Edits to an antibody Fv against a DUF2294 family protein

The target is a DUF2294 family protein from an Actinomycetota bacterium, possibly a single domain of it: MPTDQVHLRGGELNAALASAVVGIYRTHLGRGPSSACTLHNDDVVTVVMREVMTNAERSLAISGSGPDVSNMRRLFQDTMETDFRVAVERLTDRKVVAFISGNSVNPDVAVETFILDAAL

The starting Fv, numbered sequentially along each chain, is: VH: EVQLQESGPGLVKPSETLSLTCTVSGDSISDSILNWIRQPPGRALEWMGYITRRGNTEYSLSLRSRITISRDTSKNQYSLRLSSVTAADTAMYYCALSEDYQYYLAYWGQGTTVTVSS VL: DIVLTQSPSSLSASVGDRVTITCRASESLILALEDQLHWFQQKPGKAPKLLIYLADKLQSGVPSRFSGSGSGTDFTLTISSLQPEDFATYYCQQDRYIPFTFGQGTKLEIK

A model of the two together, with the target as the first chain:
Amino acid sequence: MPTDQVHLRGGELNAALASAVVGIYRTHLGRGPSSACTLHNDDVVTVVMREVMTNAERSLAISGSGPDVSNMRRLFQDTMETDFRVAVERLTDRKVVAFISGNSVNPDVAVETFILDAAL
Amino acid sequence: EVQLQESGPGLVKPSETLSLTCTVSGDSISDSILNWIRQPPGRALEWMGYITRRGNTEYSLSLRSRITISRDTSKNQYSLRLSSVTAADTAMYYCALSEDYQYYLAYWGQGTTVTVSS
Amino acid sequence: DIVLTQSPSSLSASVGDRVTITCRASESLILALEDQLHWFQQKPGKAPKLLIYLADKLQSGVPSRFSGSGSGTDFTLTISSLQPEDFATYYCQQDRYIPFTFGQGTKLEIK
């Protein structure tokens, strides 16, 4: 028996998830990453974004303030949570049961990970 | 060429349960997201709730304690139940289908009038 | 709940007129760079018909004299040259937040 189908699947779903997350970044922060990709397996969705820092943030990171940049980014990501949940739940037809954000300053990478209530 | 048709009793007594069926047919995706909307006579439209393909539901907060939207054993039929009705529930009732994951209401049924009266 | 306030509540116009109807939302309707605001036309005794989705996108089969504009909280529906079949009630509707809500409507009548 086939499992429940989401109208978007595979690469189309991954592209839509990446686009939504990037769009939310741009809506909230006025800018987004230079690139993003989506990975998913079972009930886990991760959007990986590269080159997310401003020149000012890079300057802070080079001068040894990388942890401060990461902490500020985490606070901003928390303000986006409601929008992320709406977009991801609409695209996947699953509930988001956990939301986890991560940041690296060197290399310049951010991740948004969503744990769903059912496998994709 | 998606087609939606509402059906059910036109008259319901106060305190009873209003039950309607929406039948969806046509040659495109017909079971993505099914919404119920009502319109009291001479008044604005009111969204009541939706059910998704996987059975996830959302309801208007004002109706949440009295409303159930469900899918019948057939994938082509949906049901609305609204319990403990009063005269305020007199309205034209529509079902409407949103295209896939984009929630705008692209296809509408013709509507069915329900009157709540003794 | 998000309140959508339409202006005017009613208006009279003649065939050939340019008509504008506004919708103001109590909060921004942007999600991921898209405005979650839609416009409908309803004639007496008929179901609503989608005209414009996502603020400015014309639904298939809708005449090009209809257009939408605006972003965030302020939106406009424009009919560039009114036709006899355009006399109806117009609603804006948002699906950014649950519950989805409609404006109170704008009745467009023959002058």

All structures and effects on binding described here come from computation, and none has been measured.

The first design changes light-chain Leu31 to Val, Leu33 to Pro and Asp95 to Asn, and computed binding goes down. Leu31 packs against target Asp83, while Leu33 lies on target Gly23, Arg26 and Thr27 and hydrogen-bonds to Thr27 through its backbone. Neither replacement keeps a stable contact. Both have less reach, and proline lacks a backbone NH, which may explain the losses. Asn95 retains the backbone hydrogen bond to target Arg90 in a shifted pose. The starting Fv remains the baseline.

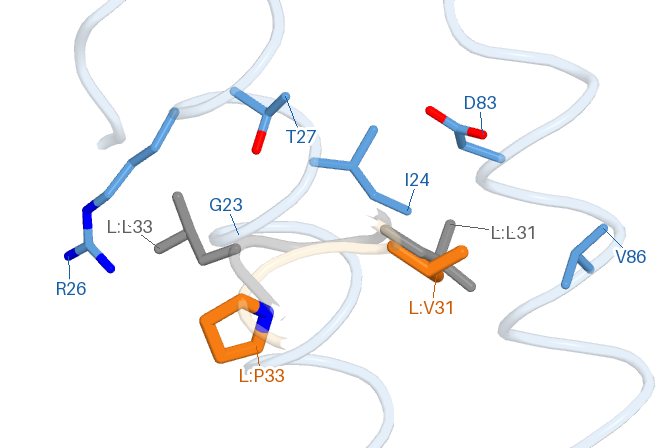
Light-chain Leu33 to Pro and Leu31 to Val near target Gly23, Arg26, Thr27 and Asp83, with old side chains gray, new ones orange and target residues blue. These views use one predicted model apiece and draw its polar contacts as dashes; some don't hold up in repeat predictions, and the text doesn't count them.

With heavy-chain Arg54 to Glu and Tyr103 to Asp, the modelled interaction gets much weaker, and no reliable pose emerges. In the baseline, Arg54 hydrogen-bonds to target Asp93 and packs along it and Arg94, while Tyr103 rests on target Arg90. Glutamate might suit the positive Arg94, but it could repel Asp93, and aspartate gives up tyrosine's broad packing surface. Either edit could be responsible.

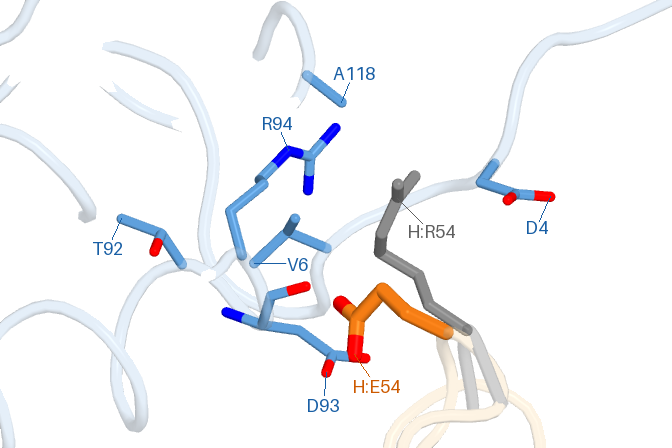
Heavy-chain Arg54 to Glu, laid onto the baseline pose, beside target Thr92, Asp93 and Arg94.

Changing heavy-chain Tyr103 to Trp, light-chain Ile30 to Leu and light-chain Ala32 to Ile makes predicted affinity far lower. Ala32 sits against helical target residues Ala20, Gly23 and Ile24, and Ile30 only grazes target Thr27. Extra bulk at position 32, or at 103 beside target Arg90, may be hard to accommodate, but without a dependable pose this is conjecture.

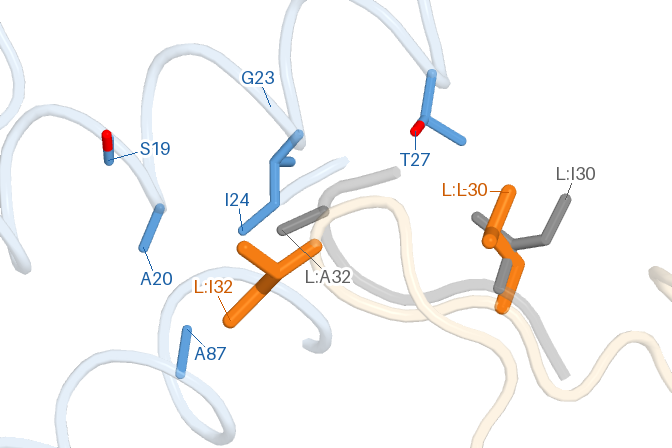
Light-chain Ala32 to Ile and Ile30 to Leu near target Ala20, Gly23, Ile24 and Thr27.

The next design combines heavy-chain Asp31 to Asn and Gln102 to His with light-chain Leu33 to Met, and the modelled interface improves. Met33 reproduces leucine's contacts with target Gly23, Arg26 and Thr27, including the backbone hydrogen bond. Position 31 still just brushes target His7, and 102 has no lasting contact with either side chain. These unchanged contacts do not explain the gain. All three edits enter the baseline.

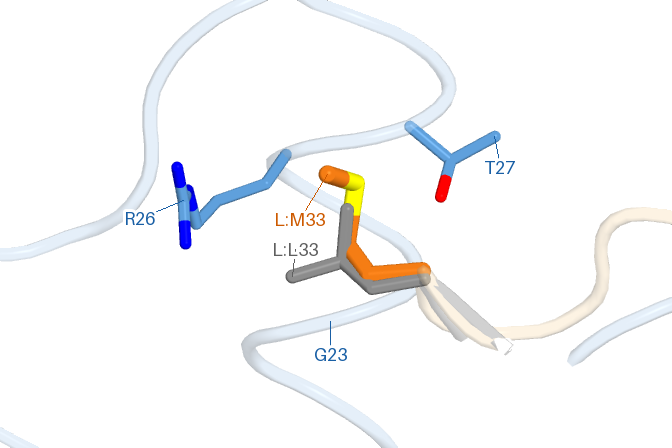
Light-chain Leu33 to Met against target Gly23, Arg26 and Thr27.

Heavy-chain Ile33 to Asn and Tyr101 to Trp, together with light-chain Asp35 to Asn and Tyr97 to Lys, make computed binding go up. The pose shifts, and position 101 in CDR-H3 exchanges target His7 and Leu8 for Glu12, Leu13, Ala16 and Leu91, a largely nonpolar surface that plausibly suits the larger ring. Heavy-chain Arg53 gains hydrogen bonds to the backbone of target Arg90 and Leu91, and heavy-chain Asp100 forms a salt bridge with target Arg9. Lys97 only skims Arg90, and neither new asparagine engages the target. Trp101 is a likely contributor, though it is not tested alone. This design becomes the baseline.

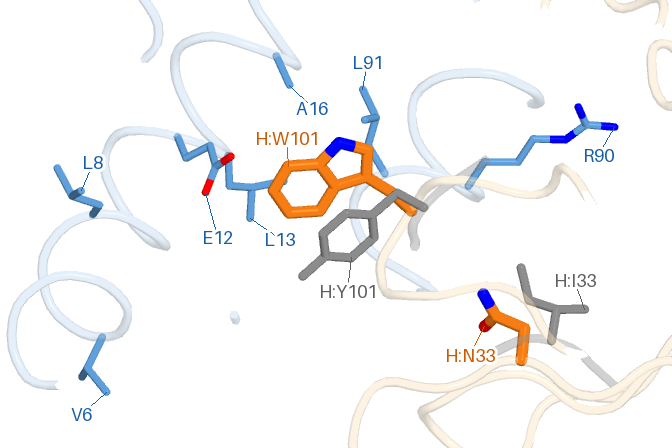
Heavy-chain Tyr101 to Trp and Ile33 to Asn, with target Leu8, Glu12, Leu13, Ala16 and Leu91.

A design carrying heavy-chain Thr52 to Ser, Arg53 to Lys and Arg54 to Pro, plus light-chain Met33 to Trp, is predicted to bind far more weakly. The three original CDR-H2 residues all hydrogen-bond to and pack on target Asp93, and proline may distort their loop. Tryptophan may also be too bulky for methionine's place over target Gly23. No trustworthy pose is available to check either idea.

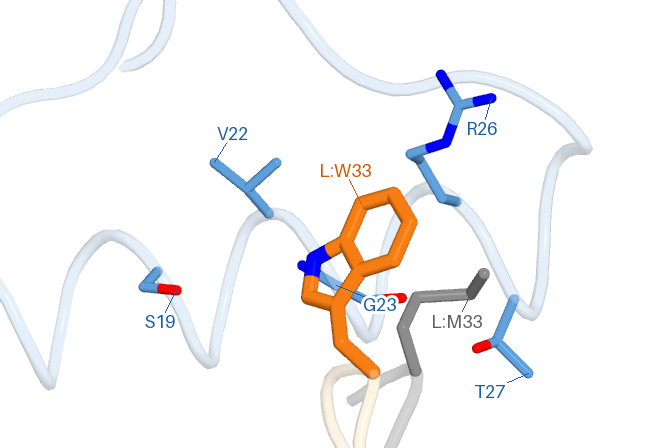
Light-chain Met33 to Trp near target Gly23, Arg26 and Thr27.

When heavy-chain Thr52 goes to Lys, heavy-chain Arg54 to Leu and light-chain Asp95 to Trp, the modelled interface deteriorates sharply, and the pose is again uncertain. Lysine could in principle pair with target Asp93, but it is much longer than the threonine bonded there, and leucine has no side-chain hydrogen-bond donor. Tryptophan might crowd the backbone contact between position 95 and target Arg90.

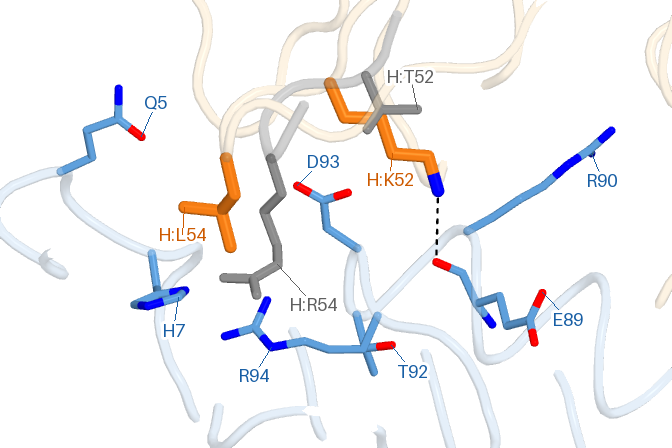
Heavy-chain Arg54 to Leu and Thr52 to Lys around target Thr92, Asp93 and Arg94.

Predicted affinity is much lower with heavy-chain Asn56 to Thr and light-chain Leu31 to Met and Met33 to Phe. Asn56 bonds to both the side chain and the backbone of target Asp93, whereas the shorter threonine hardly reaches it. Phe33 keeps only target Gly23, losing Arg26 and Thr27, and Met31 moves from target Asp83 to Val86 and Arg90. Heavy-chain Glu58 also loses its salt bridge to target Lys95. A new one between light-chain Asp95 and target Arg90 apparently cannot offset these losses.

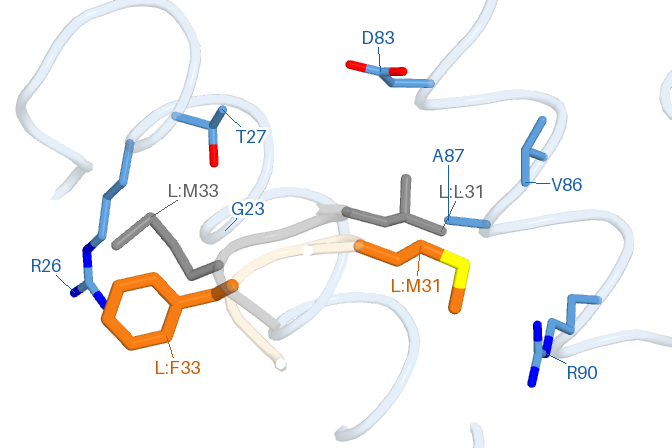
Light-chain Met33 to Phe and Leu31 to Met, with target Gly23, Arg26, Thr27, Asp83, Val86 and Arg90.

The edits heavy-chain Thr52 to Ile, Glu58 to Tyr and Asp100 to Asn, with light-chain Phe100 to Trp, send computed binding steeply down. Ile52 still packs on target Asp93 but has no hydroxyl to bond with it. Tyr58 merely packs on target Lys95 where glutamate forms a salt bridge, and Asn100 gives up the bridge to target Arg9. Light-chain position 100 stays marginal. Losing these polar pairings probably outweighs the new salt bridges from heavy-chain Arg53 and Arg54 to target Asp93 and Asp117, respectively.

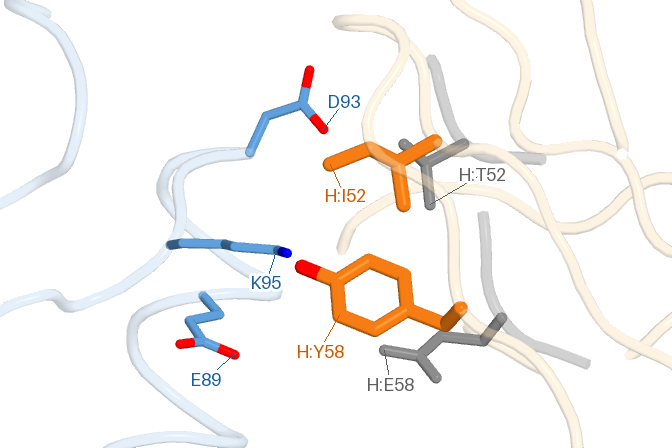
Heavy-chain Thr52 to Ile and Glu58 to Tyr beside target Asp93 and Lys95.

With heavy-chain Asp100 to Gly and light-chain Leu31 to Ile, Asp95 to Asn and Phe100 to Gln, the modelled interaction gets weaker. Ile31 keeps target Asp83 and adds Val86, and Asn95 holds the backbone bond to target Arg90, while Gln100 loses a faint contact with it. Glycine removes the salt bridge to target Arg9, and heavy-chain Arg53 loses hydrogen bonds as the pose shifts. These losses may matter, but no single cause is isolated.

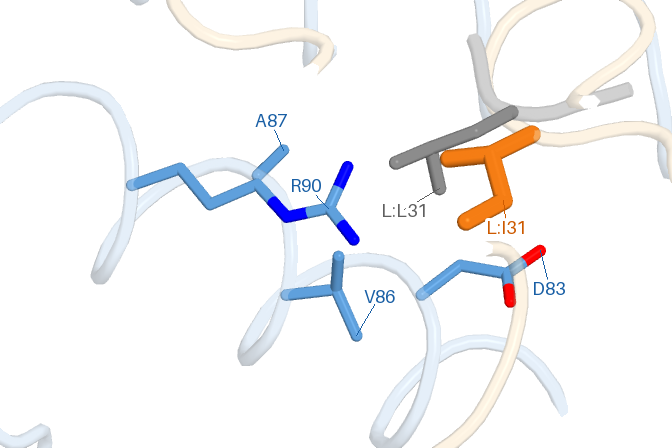
Light-chain Leu31 to Ile near target Asp83, Val86, Ala87 and Arg90.

Heavy-chain Ser98 to Gly with light-chain Met33 to Leu and Asp95 to Ser leaves predicted affinity about the same. Position 98 makes no persistent contact, Leu33 matches methionine on the target helix, and Ser95 preserves the backbone bond to target Arg90. In a shifted pose, heavy-chain Trp101 gains packing on target Ala20, Ala87 and Arg90, perhaps balancing contacts lost by heavy-chain Arg53. The baseline is kept.

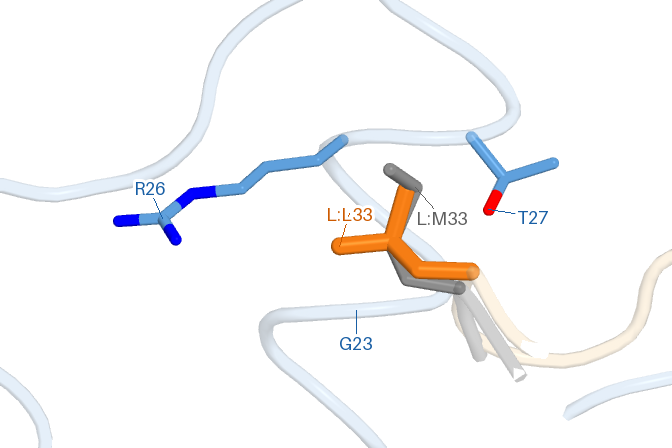
Light-chain Met33 to Leu against target Gly23, Arg26 and Thr27.

A design with light-chain Gln36 to Leu and Asp95 to Thr is predicted to bind more tightly. Locally, little changes: position 36 still grazes target Arg90, and 95 keeps its backbone bond to it. The pose shifts, however, and heavy-chain Trp101 gains packing on target Ala20 and Ala87 and its own backbone hydrogen bond to Arg90. Heavy-chain Arg53 loses its bonds to Arg90 and Leu91, so these seem dispensable. The benefit may be indirect, through the seating of Trp101. Both edits join the baseline.

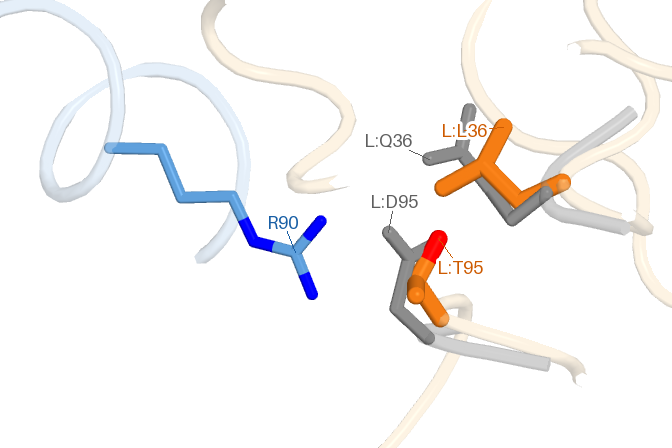
Light-chain Asp95 to Thr and Gln36 to Leu beside target Arg90.

Computed binding goes down heavily with heavy-chain Arg53 to Asn, Arg54 to Lys and Glu99 to Gln, plus light-chain Ala32 to Gln. Asn53 still packs on target His7, and position 99 remains out of contact. Lys54 preserves the charge but loses arginine's hydrogen bond to the backbone of target Asp93, and heavy-chain Trp101 loses its bond to target Arg90. Gln32 adds target Ile24 to Ala20 and Gly23, though a larger, polar side chain may fit poorly on that nonpolar patch.

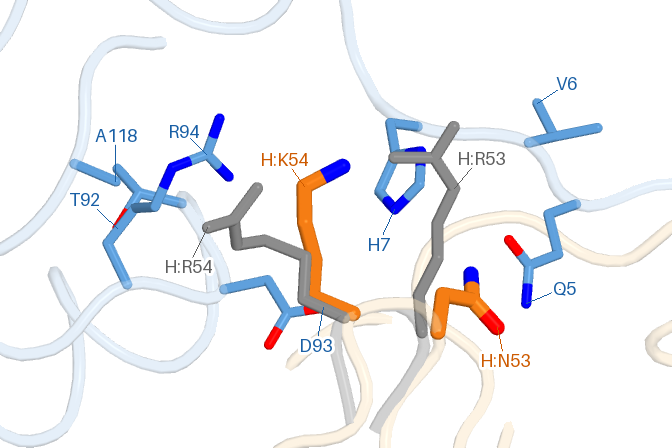
Heavy-chain Arg54 to Lys and Arg53 to Asn near target His7, Asp93 and Arg94.

Changing heavy-chain Gly26 to Arg, Tyr103 to Met and Tyr107 to Ser, along with light-chain Phe100 to Pro, leaves the modelled interaction essentially unchanged. Met103 packs on target Arg90 as tyrosine does, suggesting that a ring is not essential. Positions 26 and 107 have no regular contact, and Pro100 loses only a glancing one with Arg90. The baseline stays.

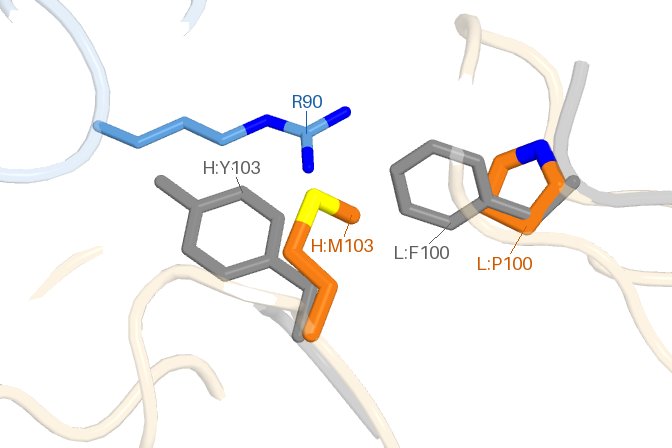
Heavy-chain Tyr103 to Met and light-chain Phe100 to Pro around target Arg90.

The best design overall is the one that introduces light-chain Leu36 and Thr95. It also carries heavy-chain Asn31, Asn33, Trp101 and His102 and light-chain Met33, Asn35 and Lys97. Its predicted affinity is far higher than that of the starting Fv, and its interface is modelled with confidence.

Its sequence is: VH: EVQLQESGPGLVKPSETLSLTCTVSGDSISNSNLNWIRQPPGRALEWMGYITRRGNTEYSLSLRSRITISRDTSKNQYSLRLSSVTAADTAMYYCALSEDWHYYLAYWGQGTTVTVSS VL: DIVLTQSPSSLSASVGDRVTITCRASESLILAMENLLHWFQQKPGKAPKLLIYLADKLQSGVPSRFSGSGSGTDFTLTISSLQPEDFATYYCQQTRKIPFTFGQGTKLEIK

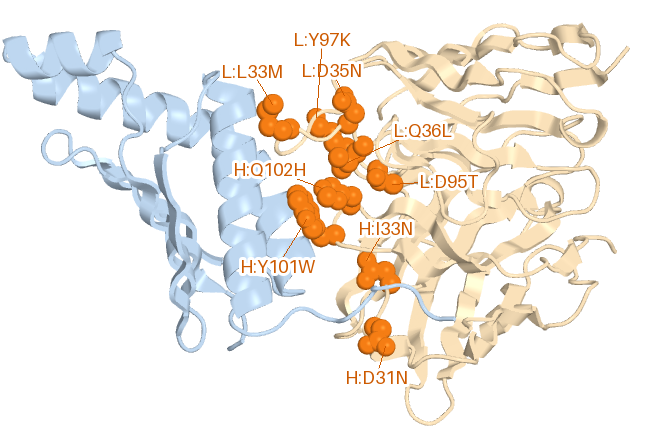
The final complex, with the target pale blue, the binder pale orange and side chains that differ from the start as orange spheres.

For this target, the predictions favor a polar grip on the loop at Asp93, supplied by heavy-chain Thr52, Arg54 and Asn56, with heavy-chain Glu58 opposite target Lys95. They favor a large aromatic at heavy-chain 101, over target Ala20, Ala87, Arg90 and Leu91, and Tyr or Met at heavy-chain 103 against Arg90. Light-chain 95 bonds to Arg90 through its backbone and accepts small polar residues, with Thr in the best design. The helix around target Gly23 is best matched by Ala at light-chain 32 and Leu or Met at 33, while light-chain Leu31 and Arg96 meet target Asp83 with packing and a salt bridge. Although edits are only ever tested in groups, the modelled results argue against replacing heavy-chain Arg54, removing hydrogen bonds to target Asp93, enlarging light-chain 32, or placing proline or an aromatic at light-chain 33.